# Reshaping a nanobody against a YafQ family toxin

The target is a type II toxin-antitoxin system YafQ family toxin from Actinomycetota.

Target sequence: MLRVAYTAKFQRDVKRLKKKHYDLGPLEALIDLVAQNTPEALEELRRRHNMHDLKGEWSGSRECHVANAGDWLVIWRDEDTFVIFQRTGSHDDLFR

Starting nanobody, numbered sequentially along the chain: EVQLVESGGGLVQAGGSLRLSCVASGIDISFNSLAWYRQPPGNERDWVATIFLRTTHYADSVKGRFTVSRDNAKNTLYLQMNSLEPEDTATYYCWDNLNEIWGQGTLVTVSS

Modelled complex:
Amino acid sequence: MLRVAYTAKFQRDVKRLKKKHYDLGPLEALIDLVAQNTPEALEELRRRHNMHDLKGEWSGSRECHVANAGDWLVIWRDEDTFVIFQRTGSHDDLFR
Amino acid sequence: EVQLVESGGGLVQAGGSLRLSCVASGIDISFNSLAWYRQPPGNERDWVATIFLRTTHYADSVKGRFTVSRDNAKNTLYLQMNSLEPEDTATYYCWDNLNEIWGQGTLVTVSS
């Protein structure tokens, strides 16, 4: 299991989603899944959460969907020994 | 004024338990990433545990013995320390990652 870090922007994104009355349970489950970093967890991220690498200004970061429905994304960067969660929110919130 | 204040430290025998508290004032810590660090005498400050929402992560040296938790109604972070060992002797600090604020620390001494 990798050590997990959160950017200030990620923490502020979460506060905004809570003010919008999002159920944060699915986000918590996704954070734990990413942190596991096992072959099984990565397969679930690919299959059920549409995990993929980002390009351009986000090169080196990954994105996935929090749930199979809706427009709720999470972006993180993998470091050798830890994961940094960078942003969460709708596609428009993150990419404009 | 914004501050974090730790309490609950003290002298305890090996195998014992302590519960540390970190009370925040002047800020709401409900959705912040919070952590415990410790500084053994004459050493650098080491990461112990992190909590964000209900997700928790621990340093390998404390897994299964320490539990971090948060009571948002009391604006308080906790560290339950069980099965204490002499190498757990350190000053324990709480850290609010969002606001980048340290507490002043509480000393834990574990005697053999």

All structures and binding outcomes here come from computation, not from experiment.

## Round 1: p.Phe52Pro + p.Asn97Leu

What happens with proline in the binder's CDR2 loop and leucine in CDR3? Predicted affinity is far lower than for the starting design, the running best. Phe52 normally lies against target Tyr6, Phe10, Gln11, Val14 and Ile31, while Asn97 hydrogen-bonds to the Tyr6 backbone. The variant has no reliable pose, and either replacement could be responsible.

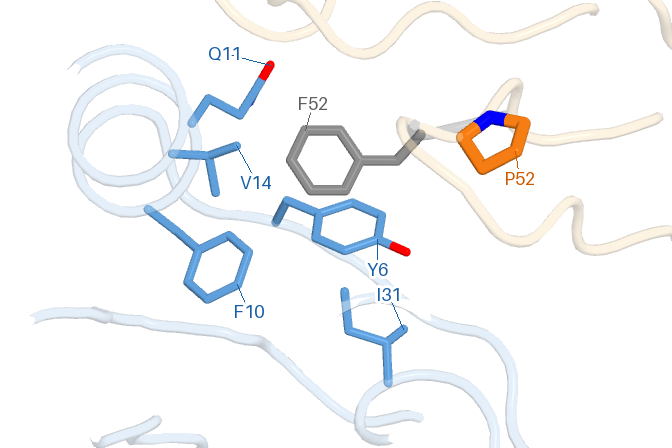
p.Phe52Pro laid onto the earlier pose near target Tyr6, Phe10 and Val14, with the old side chain gray, the new orange and target residues blue. Throughout, dashed lines are the polar contacts of just the one model drawn; the discussion ignores those that don't recur across predictions.

## Round 2: p.Asn97Asp + p.Leu98Ile

How do two close chemical relatives fare in CDR3? Predicted binding is essentially unchanged, and neither is kept. Asp97 trades the hydrogen bond to the target's Tyr6 backbone for one to Gln11, and Ile98 rests on target Ala8 and Gln11 just as leucine does.

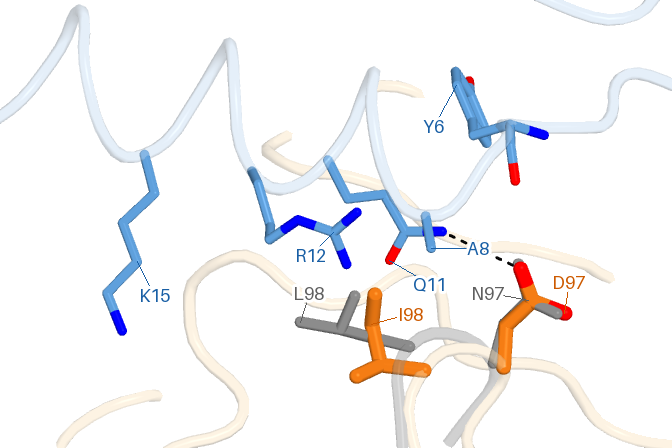
p.Asn97Asp + p.Leu98Ile beside target Tyr6, Ala8 and Gln11.

## Round 3: p.Phe52Thr

What does threonine do at binder position 52? It greatly reduces predicted binding, and no dependable pose emerges. A small polar side chain probably cannot cover the largely hydrophobic patch between the target's strand and helices that the phenyl ring occupies.

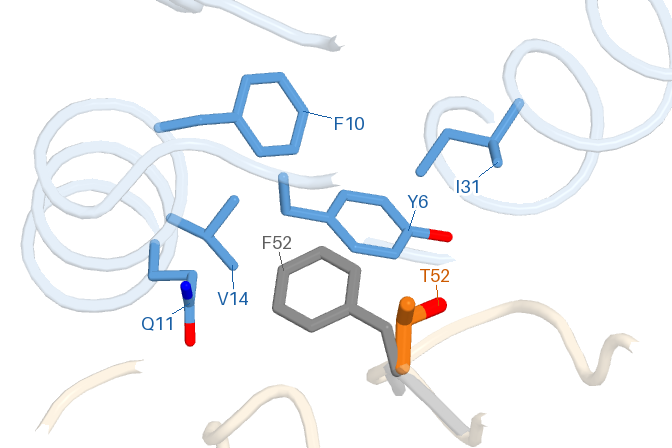
p.Phe52Thr laid onto the earlier pose among target Tyr6, Phe10, Val14 and Ile31.

## Round 4: p.Asn97Arg

How does arginine serve at CDR3 position 97? Predicted affinity is much lower, with no convincing placement of the binder. Asparagine reaches the target's Tyr6 backbone with a short polar group, and a long, positive side chain may not fit so close to the strand.

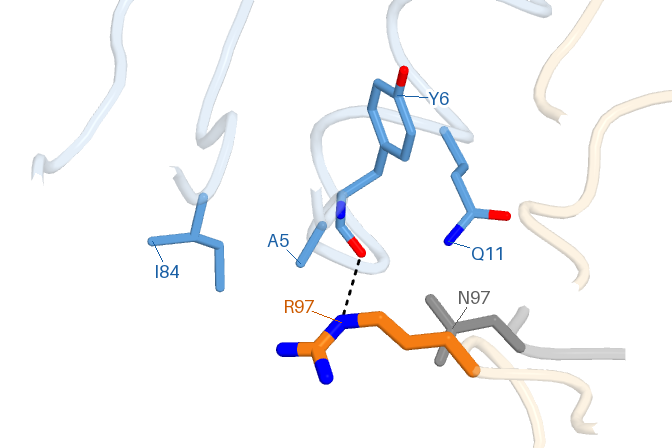
p.Asn97Arg near target Ala5, Tyr6 and Gln11.

## Round 5: p.Leu53Asp

What follows from a negative charge at CDR2 position 53? Predicted binding is reduced. Leucine contacts target Val14, Leu24 and Glu28, whereas aspartate forms a salt bridge with Lys18 but sits near the like-charged Glu28. Binder Arg54 also loses its backbone hydrogen bond to Glu28. Repulsion and lost packing seem to outweigh both the bridge and a new bond from binder His57 to target Asp32.

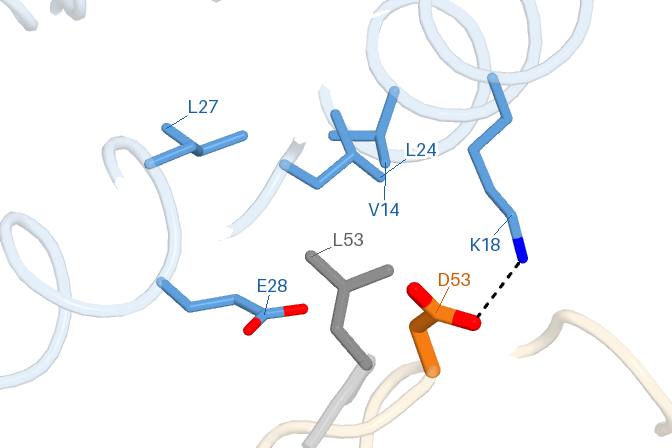
p.Leu53Asp with target Val14, Lys18, Leu24 and Glu28.

## Round 6: p.His57Val

What is the effect of valine further along CDR2? The variant has lower predicted affinity. His57 leans on Met1 and Val4 at the target's N-terminus, while Val57 makes no lasting contact, perhaps because it is too short.

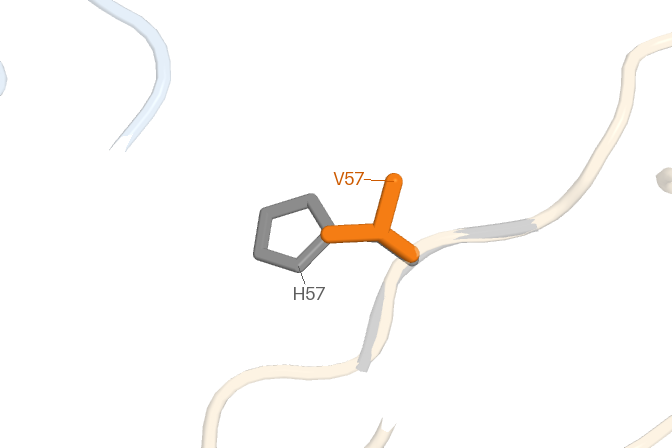
p.His57Val, with the old binder laid onto the new pose and no target residue close enough to draw.

## Round 7: p.Leu53Phe

And an aromatic ring at binder position 53? Predicted binding stays about level, so leucine remains. Phe53 retains target Val14 and Leu24 and exchanges Glu28 for Lys18, while binder Asn97 switches its hydrogen bond from the Tyr6 backbone to Gln11. Together with the aspartate result, this suggests that hydrophobic character matters here more than exact shape.

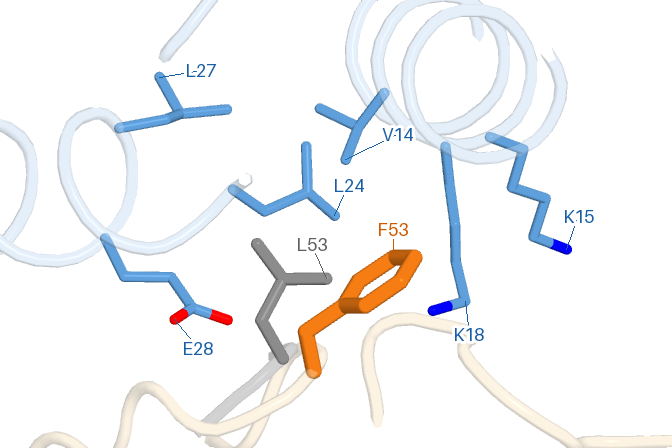
p.Leu53Phe with target Val14, Lys18, Leu24 and Glu28.

## Round 8: p.Thr55Trp

How does tryptophan fare at CDR2 position 55? Predicted affinity is far lower, and the pose becomes uncertain. Thr55 hydrogen-bonds to target Tyr6 and nestles against Glu28 and Ile31. A broad, rigid indole may be hard to accommodate beside that helix.

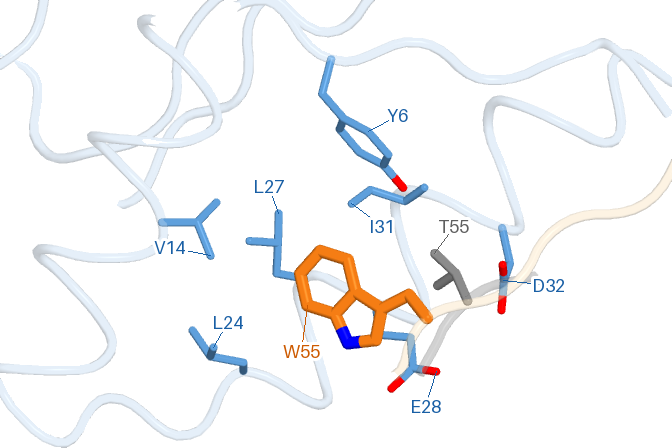
p.Thr55Trp near target Tyr6, Glu28, Ile31 and Asp32.

## Round 9: p.Phe31Leu + p.Ser33Lys + p.Leu98Met

What comes of changing CDR1 and CDR3 together? Predicted binding is reduced, and the binder sits differently. Its residue 31 moves from target Lys15, Lys18 and Leu24 to Leu24 and Glu28, and residue 98 from Ala8 and Gln11 to Val14, Lys15 and Lys18. Lys33 hydrogen-bonds to target Gln11 but lacks serine's contact with Tyr6. No single replacement can be blamed.

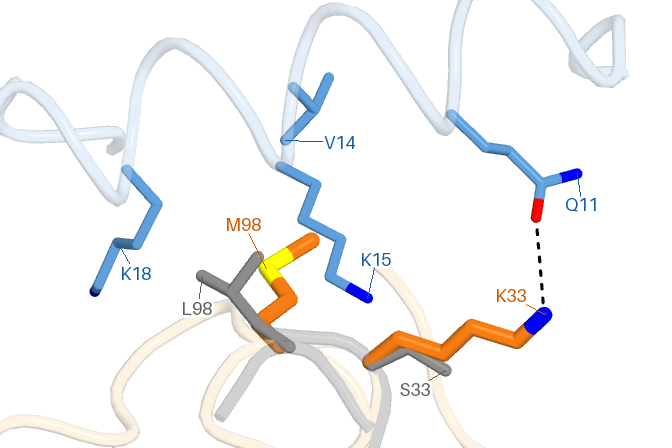
p.Ser33Lys and p.Leu98Met near target Gln11, Val14, Lys15 and Lys18, with the old binder laid onto the new pose.

## Round 10: p.Ser33Arg + p.Phe52Gly + p.Arg54Lys

Where do these CDR1 and CDR2 replacements lead? To much lower predicted affinity, without a credible pose. Glycine removes the binder's Phe52 ring, arginine adds bulk where Ser33 meets target Tyr6 and Gln11, and lysine alters the salt-bridge partner of target Glu28. Given round 3, losing the ring could be enough.

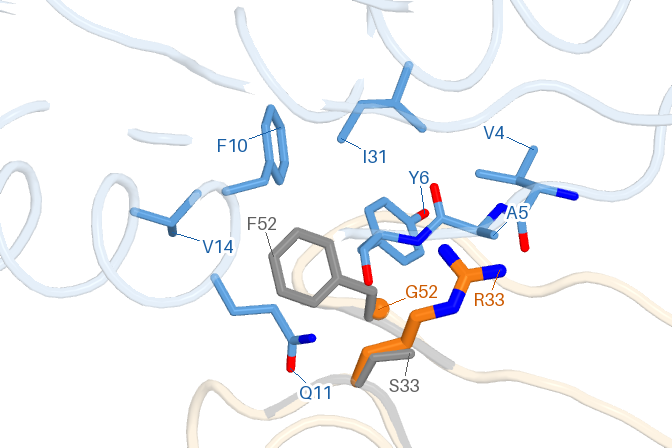
p.Ser33Arg and p.Phe52Gly laid onto the earlier pose near target Tyr6, Phe10 and Gln11.

## Round 11: p.Phe52Ile + p.Arg54Lys + p.His57Leu

How does CDR2 respond to this combination? Predicted binding is sharply reduced, and the pose shifts. Of phenylalanine's partners on the target, Ile52 keeps only Tyr6 and Gln11. Lys54 lies against Glu28 and Asp32 with a backbone hydrogen bond to Tyr6, but arginine's salt bridge is gone. Leu57, like valine earlier, finds no stable contact.

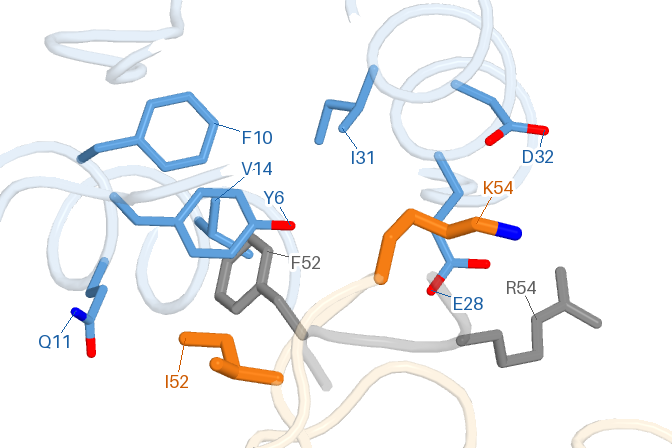
p.Phe52Ile and p.Arg54Lys with target Tyr6, Gln11, Glu28 and Asp32.

## Round 12: p.Ser33Pro + p.Phe52Trp + p.Arg54Ser

What about a larger ring in CDR2, accompanied by proline and serine? Predicted affinity is lower. Trp52 covers most of the old target patch, missing Ile31. Pro33, which has no amide hydrogen, loses the backbone bond to target Gln11, and Ser54 keeps its backbone bond to Glu28 but cannot form the salt bridge.

Binder Leu53 also leaves target Val14, and Asn97 releases the Tyr6 backbone. A new bond from binder His57 to target Asp32 apparently does not compensate.

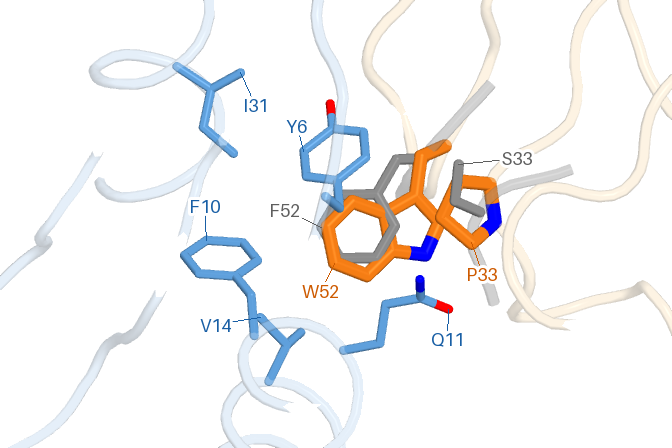
p.Ser33Pro and p.Phe52Trp with target Tyr6, Phe10, Gln11 and Val14.

## Round 13: p.Ser33Tyr + p.Leu98Asn

What happens with tyrosine in CDR1 and asparagine in CDR3? Predicted binding is greatly reduced, in a different pose. Tyr33 has no consistent partner, where serine meets target Tyr6 and Gln11. Asn98 leaves leucine's place on Ala8 and Gln11 and only grazes Val4, Ala5 and Tyr6. Crowding at 33 or polarity at 98 could be the cause.

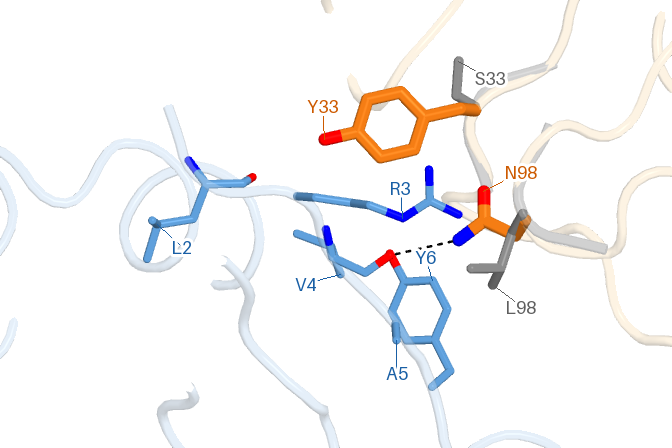
p.Ser33Tyr + p.Leu98Asn near target Val4, Ala5 and Tyr6, with the old binder laid onto the new pose.

## Round 14: p.Phe52Tyr + p.Leu53Pro + p.Leu98Arg

What results from replacing these hydrophobic binder residues together? Predicted affinity is far lower, and no pose is trustworthy. Tyrosine adds a hydroxyl to the ring facing target Phe10 and Val14, proline constrains CDR2 beside Leu24, and arginine brings charge to the Ala8 contact. Their effects cannot be separated.

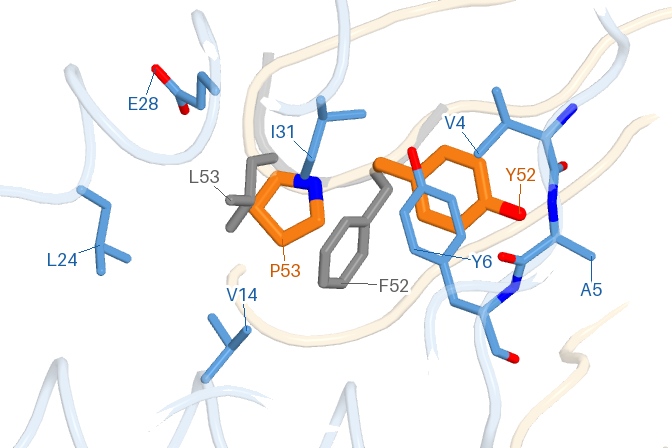
p.Phe52Tyr and p.Leu53Pro laid onto the earlier pose near target Tyr6, Val14, Leu24 and Glu28.

## Round 15: p.Ser33Ala

What does removing a hydroxyl from CDR1 do? Predicted binding is improved, and this variant becomes the running best. Ala33 keeps serine's contact with target Tyr6 and its backbone hydrogen bond to Gln11, and now packs against Gln11 too. Binder His57 and Asn97 gain hydrogen bonds to target Asp32 and Gln11, respectively. Since that bond at position 33 uses the backbone, the hydroxyl seems dispensable, and a methyl may fit more snugly.

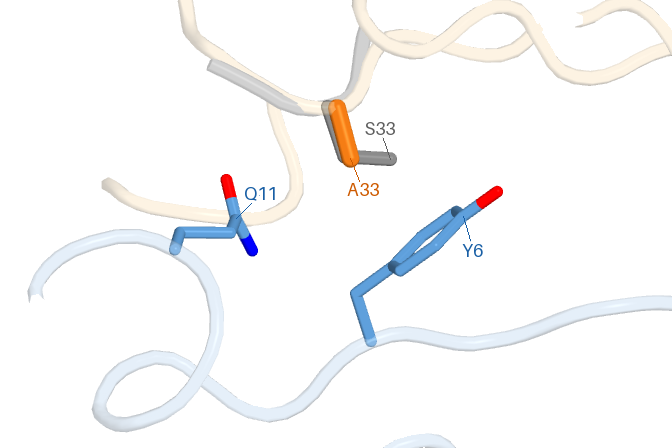
p.Ser33Ala with target Tyr6 and Gln11.

## Round 16: p.Asn32Ser + p.His57Glu

Building on Ala33, how do serine in CDR1 and glutamate in CDR2 fare? Predicted affinity is higher, and both join the running best. Histidine's contacts with target Met1, Val4, Ala35 and Asp32 give way to Glu57 lying against Arg3 and Val4 and hydrogen-bonding to the Val4 backbone. Binder Ser32 drops asparagine's bond to target Lys15 and only brushes Gln11.

Binder Leu98 gains a backbone bond to target Gln11 as Asn97 loses its bond there. Glutamate's hold on the strand is a plausible source of the gain, though neither replacement is tested alone.

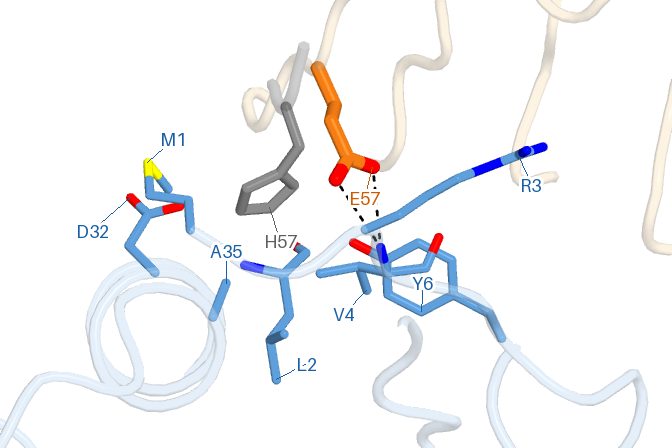
p.His57Glu with target Met1, Arg3, Val4 and Asp32.

## Round 17: p.Phe52Leu

How does leucine perform at binder position 52 in this setting? Predicted binding is strongly reduced, so phenylalanine stays. Leu52 reaches target Tyr6 and Phe10 but not Gln11, Val14 or Ile31.

Binder Thr50 and Thr55 pick up packing on Tyr6 and Ile31, but Leu53 leaves Glu28, Thr55 loses its bond to Tyr6, and Glu57 slips from Arg3 toward the like-charged Asp32. Hydrophobicity alone appears insufficient, and the ring's shape may position the whole loop.

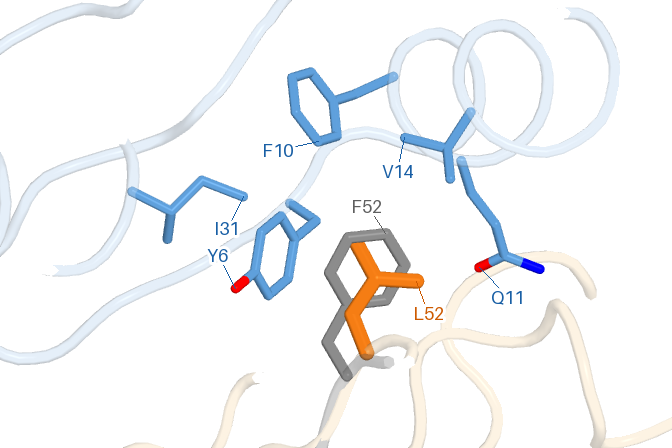
p.Phe52Leu with target Tyr6, Phe10, Gln11, Val14 and Ile31.

## Round 18: p.Ser30Thr + p.Arg54Lys + p.Thr55Arg

What follows when CDR2's arginine moves one place along, with lysine behind it and threonine in CDR1? Predicted affinity is higher, and all three pass into the running best. Arg55 gives up threonine's contacts with target Tyr6 and Glu28 to lie along Val4 and Ile31 and form a salt bridge with Asp32. Lys54 retains the packing and backbone bond at Glu28, but not the salt bridge.

Binder Phe52 no longer touches target Ile31, and position 30 makes no sustained contact before or after. Unlike tryptophan, arginine is flexible and complements the acidic helix, which may explain the gain, although its effect is not isolated.

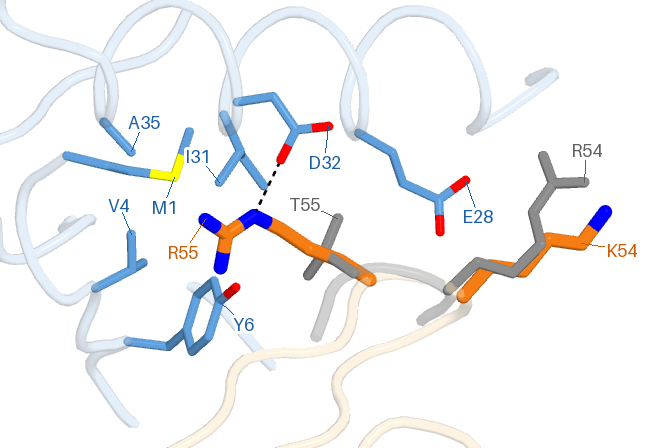
p.Arg54Lys and p.Thr55Arg with target Val4, Glu28, Ile31 and Asp32.

## Round 19: p.Ser32Ala + p.Leu98Phe

What do alanine in CDR1 and phenylalanine in CDR3 bring? Predicted binding is reduced, and neither is kept. Binder residue 32 only skims target Gln11 either way. Phe98 adds Arg12 to leucine's contacts with Ala8 and Gln11 but loses the backbone bond to Gln11, while framework Tyr37 gains a bond to target Arg3. The lost bond may matter, but the contacts do not clearly explain the result.

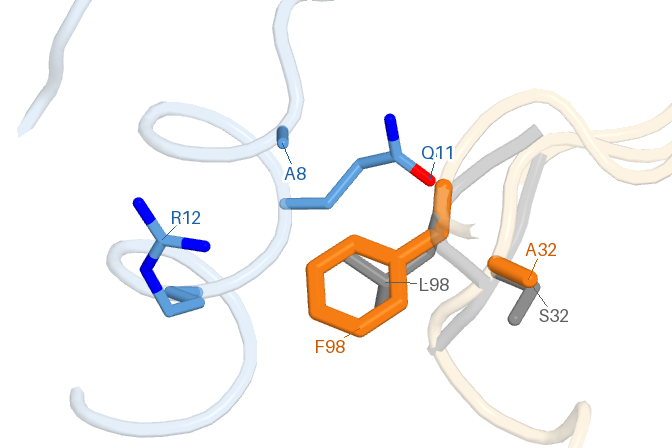
p.Ser32Ala + p.Leu98Phe beside target Ala8, Gln11 and Arg12.

## The overall best design

The round 18 design is the best, with a confidently modelled interface and far higher predicted affinity than the start. It carries p.Ser30Thr + p.Asn32Ser + p.Ser33Ala + p.Arg54Lys + p.Thr55Arg + p.His57Glu.

Final sequence: EVQLVESGGGLVQAGGSLRLSCVASGIDITFSALAWYRQPPGNERDWVATIFLKRTEYADSVKGRFTVSRDNAKNTLYLQMNSLEPEDTATYYCWDNLNEIWGQGTLVTVSS

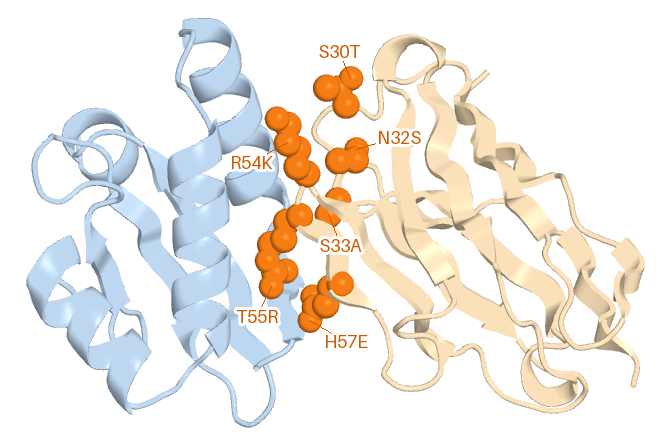
The whole final complex, with the target pale blue, the binder pale orange and side chains that differ from the start as orange spheres.

## What the predictions favor against this target

At the center, the predictions favor binder Phe52 on target Tyr6, Phe10, Gln11 and Val14. Every variant without it fares worse, including the single replacements with threonine and leucine. Around it, they favor a small Ala33 with its backbone free to bond to Gln11, and leucine or phenylalanine at 53 over Val14 and Leu24. Binder Phe31 covers target Val14, Lys15 and Lys18, and framework Trp47 rests on Arg3.

Toward the edges, the favored design sets binder Lys54 against target Glu28, Arg55 against Asp32 and Glu57 along Arg3 and Val4, though these arrive in combinations. In CDR3, the predictions suit a short polar residue at 97, near target Tyr6 and Gln11, and leucine or isoleucine at 98, on Ala8.

They argue against aspartate at binder position 53, tryptophan at 55, valine at 57 and arginine at 97. Bulky residues or proline at 33 also look unfavorable, although they are only tried alongside other replacements.